An arginine on a helix, with aromatic side chains for neighbours, sits in the middle of this site on a KTSC domain-containing protein from Enterococcus. The binder is an antibody Fv. Every structure and outcome here is computed by a model, and none comes from a binding experiment.

Target: MRMTPVKSSFLSAFGYDRDSKELCVVFPSGAYTHSGVPQNIYEGLSTAQSKDFFYRRHIAQYPIRKEN

Starting design: VH: QVQLQQSGTELVMPGASVKMSCKASGYTFTDYFIHWVKQRPGQGLEWIGSIYAGNGDISHNEKFKGKATLTVDESSSTAYMQLSSLTSEDSAVYFCSRSERDTLVLDYWGQGTSVTVSS VL: DIVLTQSPAILSVSPGERVSFSCRASQNIIMFLHWYQQRTNESPRLIIKYISKLESGIPSRFSGSGSGTDFTLSINSVESEDIADYYCQQDSQFPFTFGGGTKLELK

Co-folded model of the target and the binder:
Amino acid sequence: MRMTPVKSSFLSAFGYDRDSKELCVVFPSGAYTHSGVPQNIYEGLSTAQSKDFFYRRHIAQYPIRKEN
Amino acid sequence: QVQLQQSGTELVMPGASVKMSCKASGYTFTDYFIHWVKQRPGQGLEWIGSIYAGNGDISHNEKFKGKATLTVDESSSTAYMQLSSLTSEDSAVYFCSRSERDTLVLDYWGQGTSVTVSS
Amino acid sequence: DIVLTQSPAILSVSPGERVSFSCRASQNIIMFLHWYQQRTNESPRLIIKYISKLESGIPSRFSGSGSGTDFTLSINSVESEDIADYYCQQDSQFPFTFGGGTKLELK
């Protein structure tokens, strides 16, 4: 999974695995993975002007686990 | 200095509408969200919705969809909330607050607008 | 909707005492937990963001801790100016929600 850095956000990086439909997000508190995330939702995050707003509106409700 | 100046007290009849304002100063209005929060007397806080002043994007609490209409006027750096079809349940203090585009933390609050719906 | 449960409803203390406020979330909210102070007849004021980050201008006697679903606000030596209602709030997802509040009062 390739990680994309994010500036000016508490979301410091994110990445997506198209085959598993898993979206990894990195916050100051650690890395988290959402499962069942459609590719178009990931693409929306990639282009969002406010990634924090997009995450809360469209991604936060998908099942989540903390990595390590 | 950051300031959110809200419009004055409203005494209104049931069934009417009220439109209140939140005038921002001391910062770049279009870089921030404006949030609206309801507080009934002796009760806690309830989020109504948010609007991004830069492009007008809105998120509503479903409980207030149809009740509250959020708008912004960039030229006056002012956010508005209109409450429609007022009932006694709408009697409350309504706060505006802001957050940066990159975070959604409510870092400054207006002084509140008190709305009293008679009867 | 994410429910935030604050306890106790009322804390009665003497100046100089240490106090702790509890906030429990109905599901994991990551680090998206903030604390607000509201004095009588005033608007809420942000005191702590992201669990433990003290907002600029807030006295260092305030601190926050916790993770996931269980969060704590602490005042290590209460002063009379700290008498207020305290609310936790989450913005991990919409709708944003607040806890029911804890009232801090003087004995």

H: and L: mark the binder's heavy and light chains, and target residues have no prefix. Numbering is sequential along each chain. The arginine is R56, which starts out in a salt bridge with L:D91, flanked by H:L104, L:F32 and L:F94. Each round is compared with the baseline, the best design so far, and its mutations are kept only if it ranks higher.

Q: What comes of D to N at position H:102, L to K at H:104, I to L at L:30 and Q to G at L:93?

A: Predicted binding is weaker. The model cannot place this variant reliably, so its contacts are unknown. H:L104 lies against F53 and R56, where a lysine might be repelled, but the round isolates no single cause.

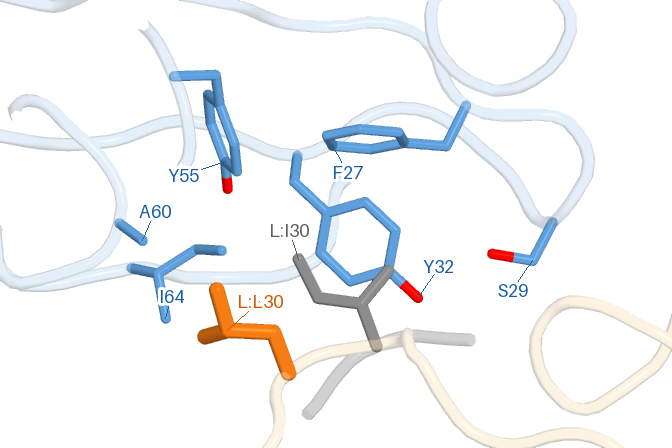
I to L at position L:30 near F27, Y32 and I64, with the old side chain gray, the new one orange and target residues blue. Dashes in these pictures mark polar contacts in a single prediction; the text follows the consensus of the predictions, so the two can differ.

Q: What about D to E at position H:57?

A: The ranking is essentially unchanged, so the baseline stays. The aspartate in CDR-H2 has no lasting contact, whereas the longer glutamate reaches F53, and H:S59 gains a hydrogen bond to R57. Extra contacts need not bring a predicted gain.

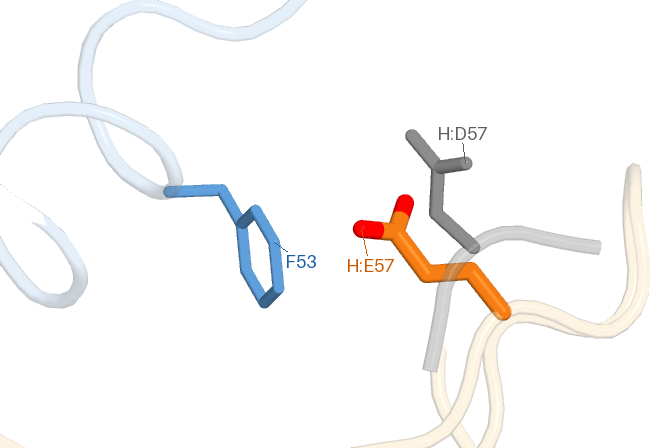
D to E at position H:57, shown with F53.

Q: How does S to F at position L:92 fare?

A: It is predicted to improve binding greatly and becomes the baseline. The serine in CDR-L3 only grazes Y55, R56 and A60, while the phenylalanine rests against Y55 and A60, probably covering nonpolar surface that serine leaves open. Elsewhere, H:D102 gains hydrogen bonds to S50 and R56, and L:Q93 to the A60 backbone. H:S59 leaves F53, and H:R101 loses its bond to S50.

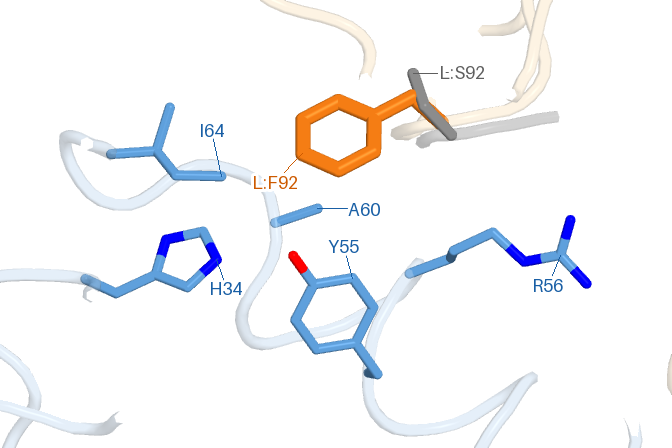
S to F at position L:92, with Y55, R56 and A60.

Q: What follows from Q to M at position L:27, I to W at L:30, Y to V at L:50 and F to M at L:92?

A: The design ranks far lower and has no reliable placement. In the baseline, L:I30 meets F27, Y32 and I64, L:Y50 meets F10, and L:F92 meets Y55 and A60. Reshaping all these patches together may spoil the fit.

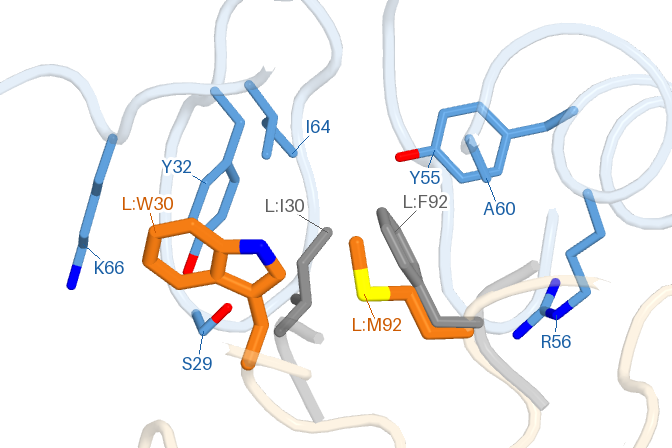
I to W at position L:30 and F to M at L:92, with Y32, Y55, A60 and I64.

Q: And F to L at position L:32?

A: This is predicted to impair binding. The CDR-L1 ring spans F10, F27 and R56, but leucine keeps only F10. H:D102 also loses its bonds to S50 and R56, although new backbone hydrogen bonds appear. The ring's breadth seems to matter, perhaps because aromatic faces pair well with arginine.

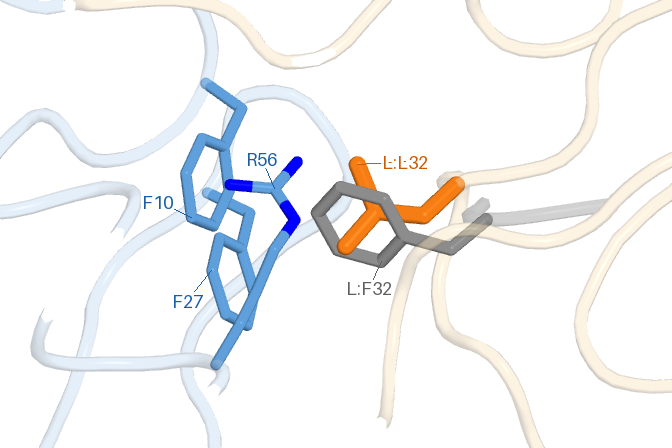
F to L at position L:32, with F10, F27 and R56.

Q: What happens with I to E at position H:58, S to Y at H:59, I to M at L:30 and Y to I at L:50?

A: Predicted binding is much weaker. Position H:59 trades a hydrogen bond to R57 for contact with F53, H:E58 finds no steady partner, and both light chain positions keep theirs. These contacts do not explain so large a drop.

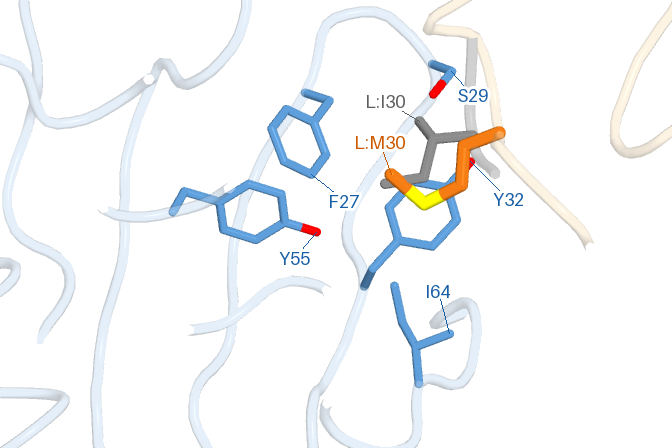
I to M at position L:30, with F27, Y32 and I64.

Q: How about F to Y at position H:33, I to P at H:58, I to D at L:30 and F to I at L:94?

A: The design ranks lower. L:D30 hydrogen-bonds to S29 and Y32 but gives up F27 and I64, and L:I94 loses F53. Polar contacts form elsewhere, including a salt bridge from H:D57 to R57, while H:D102 loses its bonds. The new polar links may not repay the lost nonpolar packing.

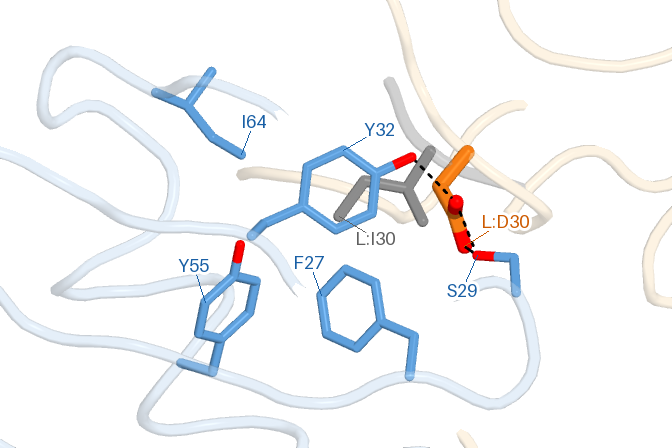
I to D at position L:30, with F27, S29, Y32 and I64.

Q: What does F to L at position L:94 do alone?

A: It is predicted to impair binding. Phenylalanine lies across F53, R56 and R57 on the target helix. Leucine retains only R57 of these and adds a backbone hydrogen bond to Q61. Like isoleucine before it, it appears too small to cover the same stretch.

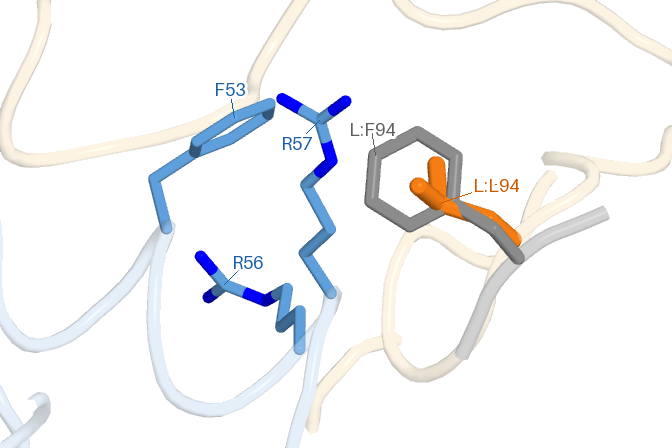
F to L at position L:94, with F53, R56 and R57.

Q: And the same mutation, F to L, at position L:92?

A: Predicted binding is about the same, and L:F92 stays. Leucine only brushes Y55 and A60, where the ring sits snugly, so the contacts do not account for the tie. Nonpolar bulk may matter more here than aromaticity.

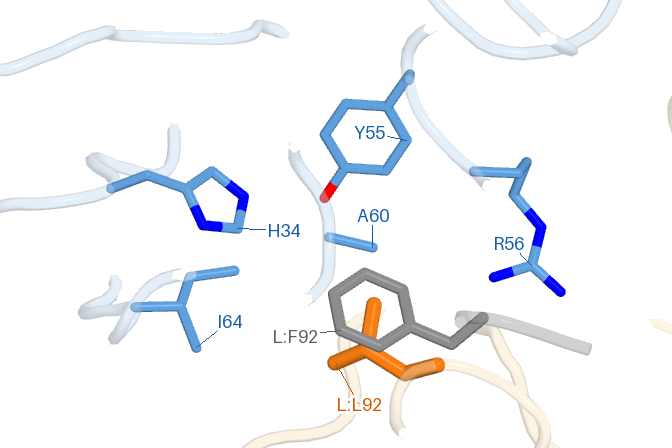
F to L at position L:92, with Y55, R56 and A60.

Q: What is the effect of L to N at position H:104?

A: Predicted binding is far weaker. This CDR-H3 leucine nestles against F53 and R56. Asparagine, similar in size but polar, hardly reaches R56 and loses F53, and L:F94 also slips off R57. The spot seems to call for a hydrophobic side chain.

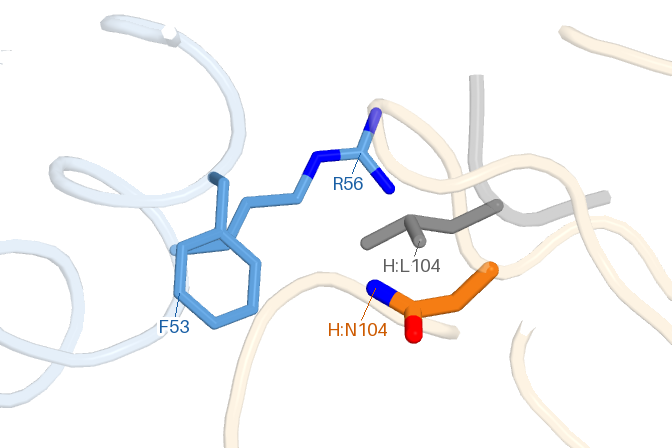
L to N at position H:104, with F53 and R56.

Q: What about L to F at position H:104?

A: It ranks lower. Phenylalanine is hydrophobic, yet it too loses F53 and only skims R56. Together with the larger drop for asparagine, this suggests that both leucine's shape and its nonpolar character count.

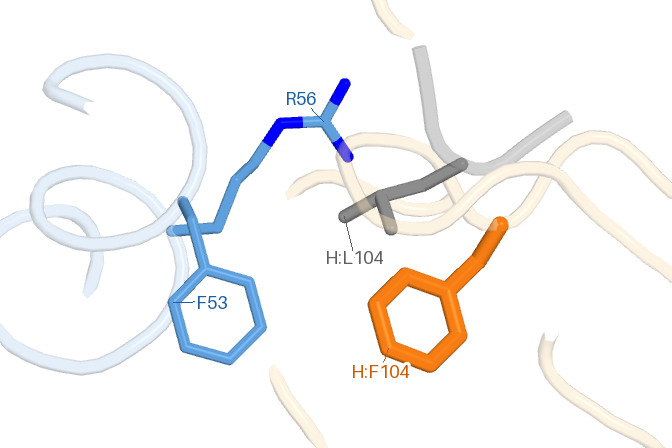
L to F at position H:104, with F53 and R56.

Q: How does D to N at position H:102 fare by itself?

A: It is predicted to impair binding. The aspartate hydrogen-bonds to S50 and, through its backbone, to R56. Asparagine makes only glancing contact with K7 through F10 and with D52, while other heavy chain residues pick up Q49, S50 and F53. The carboxylate may help hold CDR-H3 in place.

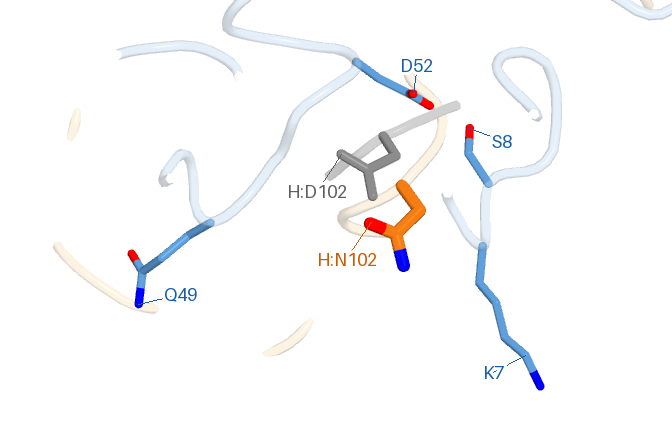
D to N at position H:102, with the old binder laid onto the new pose near K7, S8, Q49 and D52.

Q: What comes of N to D at position H:55, S to E at H:99, E to S at H:100 and F to I at L:92?

A: Predicted binding is weaker. The binder shifts on the target, and H:E99 forms a new salt bridge with R56. However, L:I92 loses the ring's close fit to Y55 and A60, and H:D102 loses its hydrogen bonds. The losses may outweigh the added charge pair.

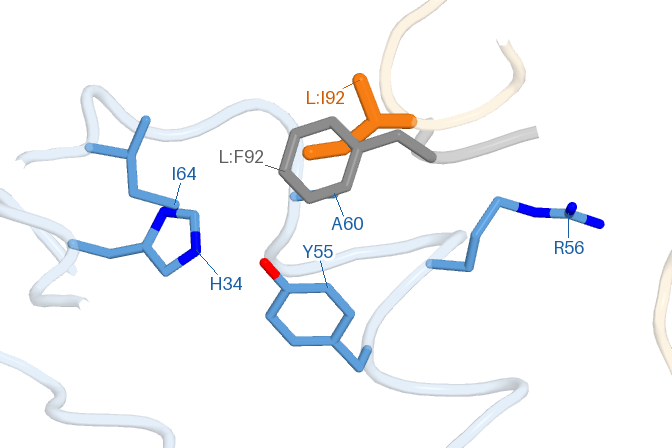
F to I at position L:92, with Y55, R56 and A60.

Q: What about D to S at position H:102, I to P at L:30, D to P at L:91 and F to Y at L:92?

A: The design ranks much lower. L:P30 and L:Y92 keep the old partners, and the tyrosine adds a hydrogen bond to Y55. Gone are the L:D91 salt bridge, the H:D102 bonds, and the contacts of H:L104 with F53 and L:F94 with R57. The prolines might also distort their loops, but no mutation can be singled out.

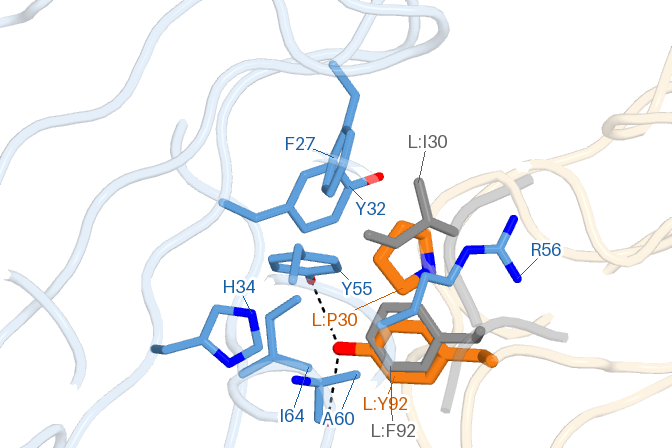
I to P at position L:30 and F to Y at L:92, with F27, Y32, Y55 and A60.

Q: What happens with F to L at position H:33, D to E at H:57, R to L at H:101 and D to S at L:91?

A: Predicted binding is much stronger, and all four mutations enter the baseline. H:L101 settles against S50 and F53, which the arginine only grazed, while H:L33 largely withdraws from F53. L:S91 replaces the salt bridge to R56 with a hydrogen bond, and H:E57 has no steady contact. Nonpolar cover of F53 from CDR-H3 is a plausible reason, though the credit belongs to the set.

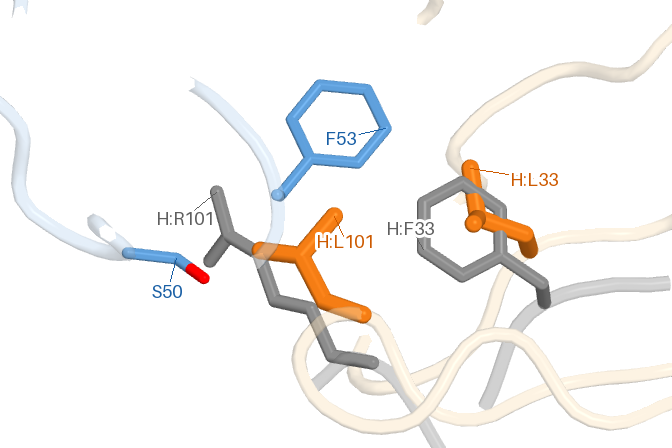
R to L at position H:101 and F to L at H:33, with S50 and F53.

That design is the best overall. It carries H:L33, H:E57, H:L101, L:S91 and L:F92, ranks far higher than the start, and has a confidently predicted interface.

Final design: VH: QVQLQQSGTELVMPGASVKMSCKASGYTFTDYLIHWVKQRPGQGLEWIGSIYAGNGEISHNEKFKGKATLTVDESSSTAYMQLSSLTSEDSAVYFCSRSELDTLVLDYWGQGTSVTVSS VL: DIVLTQSPAILSVSPGERVSFSCRASQNIIMFLHWYQQRTNESPRLIIKYISKLESGIPSRFSGSGSGTDFTLSINSVESEDIADYYCQQSFQFPFTFGGGTKLELK

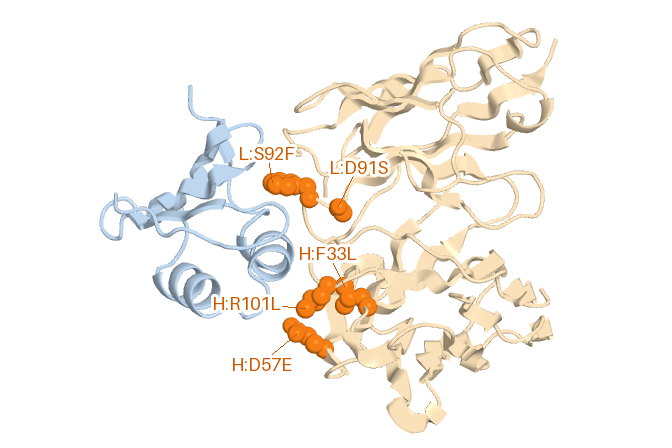
The final complex, with the target pale blue, the binder pale orange and side chains that differ from the start as orange spheres.

The predictions favor a binder that surrounds F53 and R56 with well-fitted nonpolar side chains: leucine at H:104 and aromatic rings at L:32 and L:94. Beside Y55 and A60, they favor nonpolar bulk at L:92, where phenylalanine and leucine do about equally well. L:I30, L:M31 and L:Y50 cover the patch around F10, F27 and Y32, though none is tested alone.

Among polar contacts, they favor aspartate at H:102, bonded to S50 and R56. A salt bridge to R56 appears optional, although serine at L:91, like leucine at H:101, is supported only as part of a set. The changes to avoid are shrinking the rings at L:32 and L:94, making H:104 polar or bulkier, and removing the charge at H:102.